# Fitting a minibinder to the sheet of a nickel-responsive regulator

An exposed β-sheet poses a double chemical problem: the backbone along its edge needs hydrogen-bond partners, while the nonpolar side chains on its face need shelter from water. This site on the nickel-responsive regulator of Edwardsiella ictaluri has both features.

Target sequence: MQRVTLSLDDDLMAEIDAIIRAGNYQNRSEVIRDLARAGLQSMAQAPSPSACCVAALFYVYDHESRELSKRLTRTFHDHHDLSLASLHVHLDHGSCLEVSLLKGAGGEVTRFAERVIAERGVRHGKLVVVPGDEGVAPPHPHSHD

Starting minibinder, 89 residues: SDDDANDRRARLTLNRGGRYFDVDATIRFRRDDPNTLTVIVGDVDDDYVIPLLPYFLKLIFFVRGERVRVRVIVNGRTRTYDYRVTEHQ

Backbone model:
Amino acid sequence: MQRVTLSLDDDLMAEIDAIIRAGNYQNRSEVIRDLARAGLQSMAQAPSPSACCVAALFYVYDHESRELSKRLTRTFHDHHDLSLASLHVHLDHGSCLEVSLLKGAGGEVTRFAERVIAERGVRHGKLVVVPGDEGVAPPHPHSHD
Amino acid sequence: SDDDANDRRARLTLNRGGRYFDVDATIRFRRDDPNTLTVIVGDVDDDYVIPLLPYFLKLIFFVRGERVRVRVIVNGRTRTYDYRVTEHQ
Repeated sequence: MQRVTLSLDDDLMAEIDAIIRAGNYQNRSEVIRDLARAGLQSMAQAPSPSACCVAALFYVYDHESRELSKRLTRTFHDHHDLSLASLHVHLDHGSCLEVSLLKGAGGEVTRFAERVIAERGVRHGKLVVVPGDEGVAPPHPHSHD
Repeated sequence: SDDDANDRRARLTLNRGGRYFDVDATIRFRRDDPNTLTVIVGDVDDDYVIPLLPYFLKLIFFVRGERVRVRVIVNGRTRTYDYRVTEHQ
């Protein structure tokens, strides 16, 4: 076991202490270890620029902004080779959640996602690389009358 | 019970060889089964669309929770797929 001394700002430490108070952790070291491991897994999940990857891009935007909706539609059409499917969910107050499944070279997927996330009016944008080299095989359907 | 269901309208857009298809979807969340997200897709007339659903459901496994139910209506018939989130290996 290695011991490390860290200097963290007061605001970050307060956030860590709030996680302890939420009841899942016993001390600061336990929280910090879990956060570090999650960060390392996220960094290891970054797609290789040339390797094929499958990823999910999700974001929220104001559906009532016709200009933004048109720009997003055009962007997806211009990169149709990356997009497999999208789910568009209507939220309250005219907002929409978009969830798009992408497949392609990691560099192309990343650049496309960054372009969408950078659009003015897009909120909560995130690209999540799906682990594994192959897609999950579909389970057998249940019979239904 | 039906009183515990909260449905949201959605649209699923599928890309088949550069051609886009819009299909109506409903996202159902039930208070009495909070670990299950139900996605109702239909009506579709092409079983080829169904093989793309596993990729889409990988996305939901990372975002929503432990179990996803997909109901697909193909020419008026319903097929149900139940997925459970498992730990990634």

All structures and binding outcomes here come from computation, not from experiment.

Initially, the binder's first strand pairs with target Leu84, Ser86, His88 and His90, and its helix touches target Ala56 and Leu87. Each step is compared with the reference, the best design so far.

## Step 1: R9L and T13Y

If R9L and T13Y are made, does predicted binding suffer? Yes, severely.

Binder Arg9 and Thr13 form backbone hydrogen bonds with target His90 and Ser86, respectively. The variant has no reliable pose, so disrupted strand pairing is only an inference, and neither substitution can be singled out. Both are dropped.

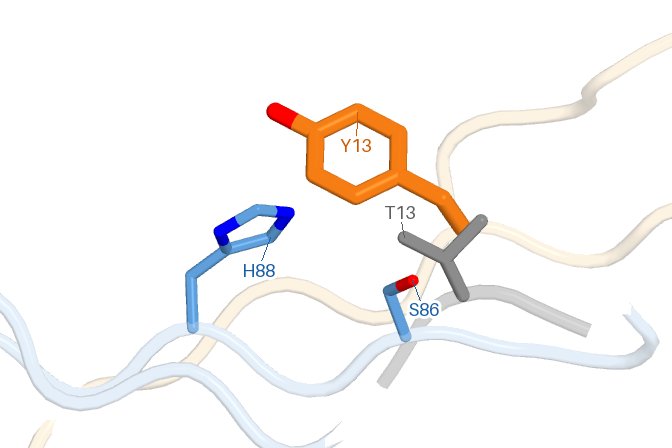
T13Y near target Ser86 and His88, with the old side chain gray, the new one orange and target residues blue. Only one of the repeated predictions is pictured each time, with dashes for its possible hydrogen bonds; the description keeps to bonds found in a majority of the models.

## Step 2: R8L and T80V

Do R8L and T80V undermine what the reference does well? No, predicted binding keeps pace.

On the binder's first strand, Leu8 retains arginine's contact with target Val89 but loses the salt bridge to target Asp92. On its fifth strand, Val80 trades a backbone hydrogen bond to target His142 for contact with target Asp145. Gains and losses may cancel as the pose shifts. The reference stays.

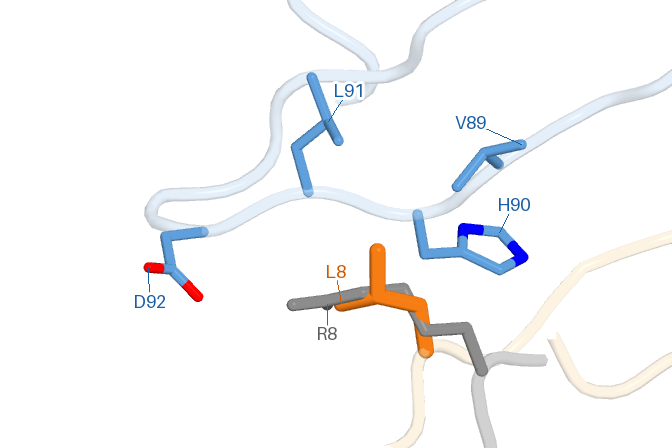
R8L beside target Val89, His90, Leu91 and Asp92.

## Step 3: I27L and Y55F

Is I27L with Y55F an upgrade? No, it is a predicted downgrade.

Binder Tyr55 has no steady partner, whereas Phe55 reaches from the helix to target Leu87, Val99 and Leu101. However, second-strand Leu27 only grazes target Val89, which Ile27 rests against, and binder Arg8 loses Val89 too. Uncovering that valine may outweigh the new packing. Neither substitution is kept.

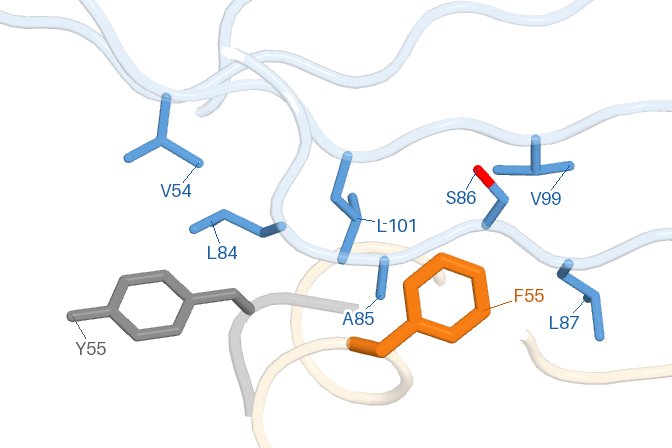
Y55F with target residues including Leu87, Val99 and Leu101.

## Step 4: R11P and P54A

True or false: R11P and P54A weaken predicted binding? False; it barely shifts.

The binder sits differently, with Pro11 pairing with target His90 where Arg11 pairs with target His88. Binder helix position 54 has no steady contact either way. The reference is unchanged.

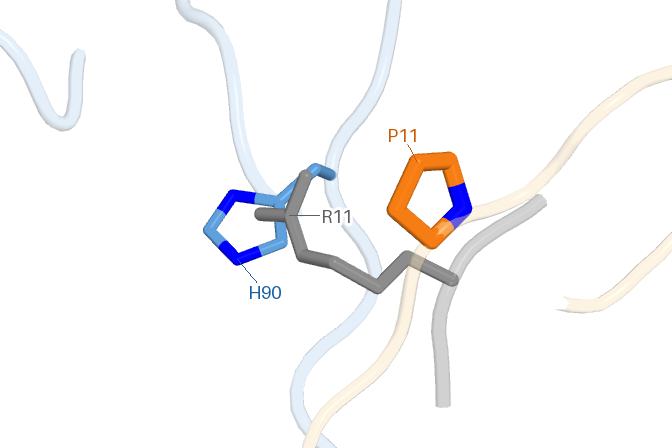
R11P near target His90, with the old binder laid onto the new pose.

## Step 5: R8Y and P54V

What is the verdict on R8Y and P54V? Favorable: stronger predicted binding.

Binder Tyr8 gives up the salt bridge and merely brushes target Val89 through Asp92, while binder Val54 makes no steady contact. These contacts do not explain the gain. Replacing proline may steady the helix, although P54A brings no gain alongside R11P. Both substitutions enter the reference.

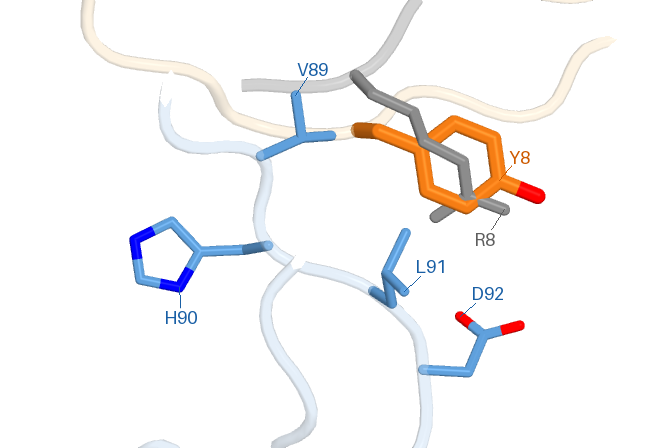
R8Y alongside target Val89 through Asp92.

## Step 6: P51D and V63Y

If P51D and V63Y are made, does binding suffer? No, it is predicted to hold steady.

In the binder's helix, Asp51 touches target Pro139 just as proline does. Binder loop position 63 moves from target Phe58 to Val128, plausibly an even exchange of nonpolar partners. Neither is carried forward.

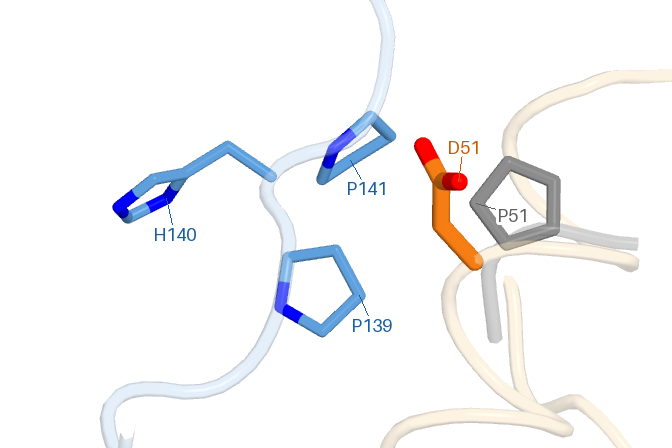
P51D near target Pro139, His140 and Pro141.

## Step 7: T13N and N15W

Do T13N and N15W undermine the reference? Yes, modelled binding weakens.

Both binder positions keep their backbone pairing, but Trp15 leans on target His80 without Asn15's hydrogen bonds to the backbone of target His80 and Ser83. That loss may be costly, as may the lower strand preference of binder Asn13. Both are discarded.

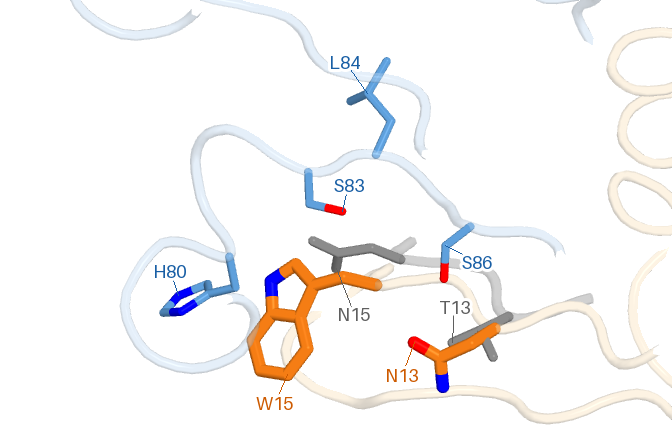
N15W and T13N with target His80, Ser83, Leu84 and Ser86.

## Step 8: I60L and T80L

Is I60L with T80L an upgrade? Yes, computed binding improves.

As the pose shifts, binder helix position 60 moves from target Val99 to Phe58. Binder position 80, unengaged in the reference, gains a backbone hydrogen bond to target His142 and packing against target His144. Leucine may fit well against these rings, but the contributions cannot be separated. Both join the reference.

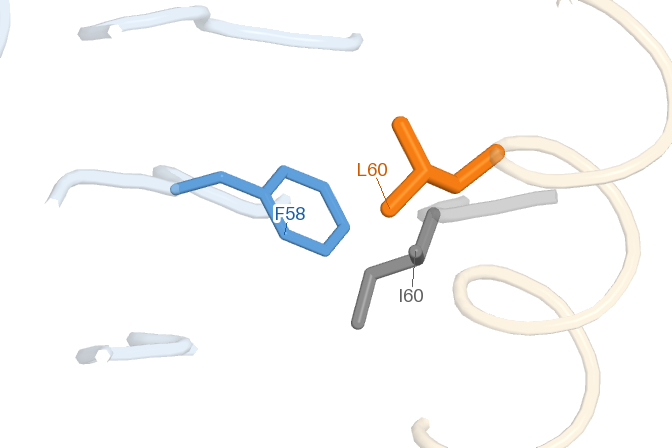
I60L beside target Phe58, with the old binder superimposed on the new pose.

## Step 9: Y8L and V41L

True or false: Y8L and V41L make a weaker binder? False; it is predicted to be slightly stronger.

Binder Leu8 keeps target Val89 but lets go of Leu91, and third-strand position 41 has no steady contact before or after. The small gain may be indirect, since binder Phe56 now reaches target Leu101. Both are retained.

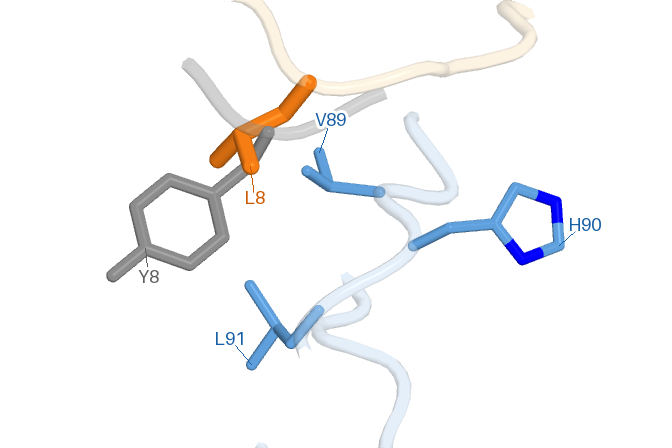
Y8L near target Val89, His90 and Leu91.

## Step 10: F29R and P51E

What is the verdict on F29R and P51E? Unfavorable: weaker predicted binding.

Binder Glu51 rests on target Pro139, which Pro51 only skims. Binder position 29, in the second strand, has no steady target contact in either form, yet the pose differs. Replacing an aromatic ring with a charge might disturb the binder's own fold. The reference stands.

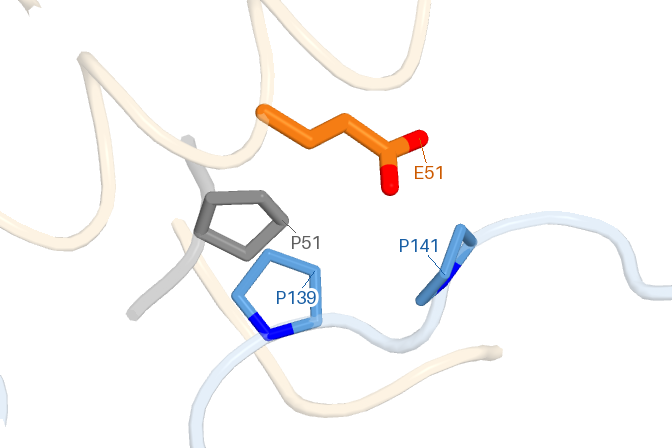
P51E with target Pro139 and Pro141.

## Step 11: F56I and Y83M

If F56I and Y83M are made, does predicted binding suffer? Yes, it does.

Binder Phe56 spreads across target Val54, Ala55, Ala56, Leu101, Val128 and Val130; the smaller Ile56 meets target Leu87 and Val99 instead. Binder loop position 83 stays marginal, grazing target Pro139 before and Val136 after. Losing the broad ring seems the likelier cause, though it is not tested alone. Both are rejected.

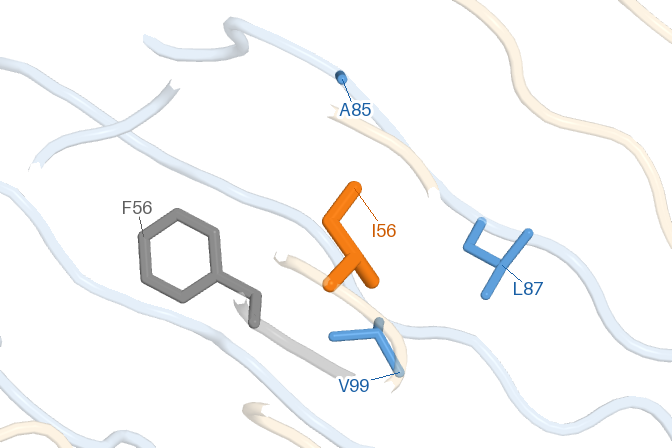
F56I near target Ala85, Leu87 and Val99, with the old binder overlaid on the new pose.

## Step 12: P51W and L52Y

Do P51W and L52Y undermine the reference? Yes, binding is expected to weaken.

Binder Trp51 gains contacts along target Val136 through Pro139, including a hydrogen bond. But neighboring Tyr52 leaves target Val54 and Leu101 for Ala85 and Val136, and binder Leu12 and Ile27 lose their sheet contacts. Loop packing apparently fails to compensate. Neither is adopted.

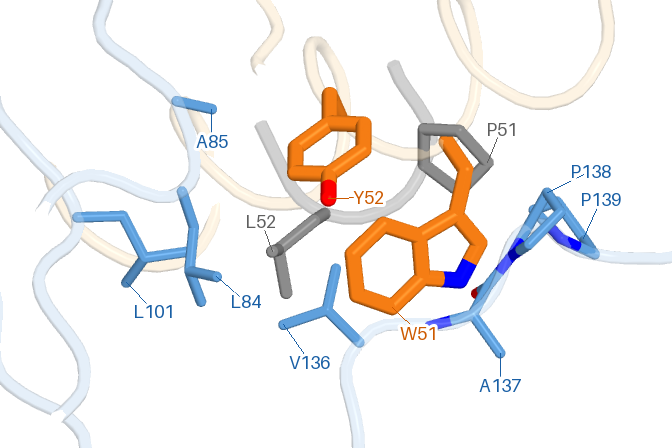
L52Y and P51W with target residues including Ala85, Leu101, Val136 and Pro139.

## Step 13: P51W and L80Q

Is P51W with L80Q an upgrade? No, the prediction is a sideways move.

Binder Trp51 again lies against the target loop, while Gln80 keeps target His144 and adds a backbone hydrogen bond to His142. The extra contacts bring no clear benefit, but tolerance of Trp51 here casts suspicion on L52Y in step 12. The reference remains.

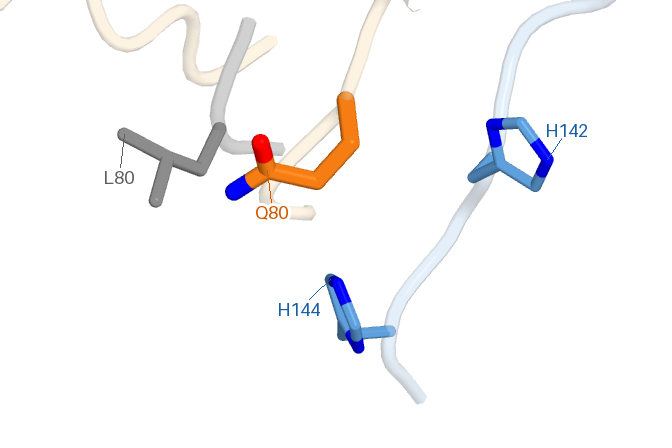
L80Q beside target His142 and His144.

## Step 14: D47L and Y48D

True or false: D47L and Y48D weaken predicted binding? True.

In this binder loop, position 47 has no steady partner either way, and Asp48 loses tyrosine's faint contact with target Val54, Leu84 and Lys103. Such light contacts leave the decline largely unexplained. Both are set aside.

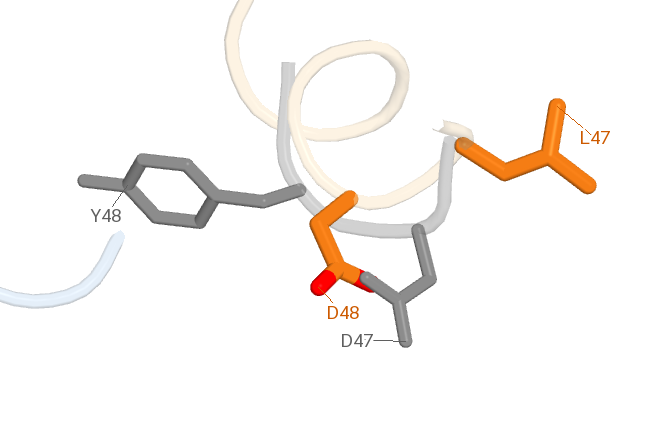
Y48D and D47L, with the old binder laid onto the new pose and no target residue close enough to draw.

## Step 15: P51E and L80I

What is the verdict on P51E and L80I? Indifferent: no real change in predicted binding.

Binder Glu51 settles against target Pro139, while Ile80 loses leucine's contact with target His144. Because Glu51 is tolerated here, F29R becomes the likelier cause of the decline in step 10. The reference is kept.

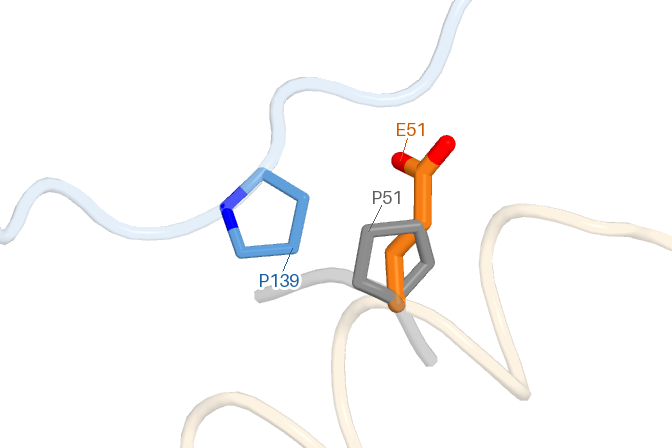
P51E near target Pro139, with the old binder placed on the new pose.

## What this target wants

The best design comes from step 9. It carries R8L, V41L, P54V, I60L and T80L, and is predicted to bind far better than the start, with a confidently modelled interface.

Final sequence: SDDDANDLRARLTLNRGGRYFDVDATIRFRRDDPNTLTVILGDVDDDYVIPLLVYFLKLLFFVRGERVRVRVIVNGRTRLYDYRVTEHQ

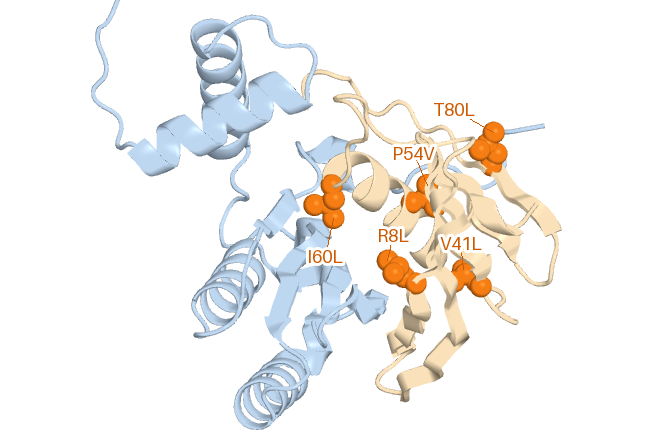
The final complex, with the target pale blue, the binder pale orange and side chains that differ from the start as orange spheres.

Along the sheet edge, the predictions favor backbone pairing through binder positions 9, 11, 13 and 15, with a small polar Asn15 to reach the backbone of target His80 and Ser83. Nonpolar binder Leu8, Ala10 and Ile27 cover target Val89, while binder Leu12 and Leu53 cover target Leu87.

Across the face, they favor a hydrophobic binder helix: a broad aromatic ring at 56, leucine at 52 against target Val54 and Leu101, and leucine at 60 against target Phe58 and Val99. Binder positions 51 and 80 appear to accept varied side chains.

Since substitutions come in pairs, individual warnings remain inferences. The predictions argue against bulky aromatics at binder positions 13, 15 and 52, a smaller side chain at 56, charge at 29, and D47L with Y48D. Above all, they favor preserving contact with the target's sheet over adding contacts to its loops.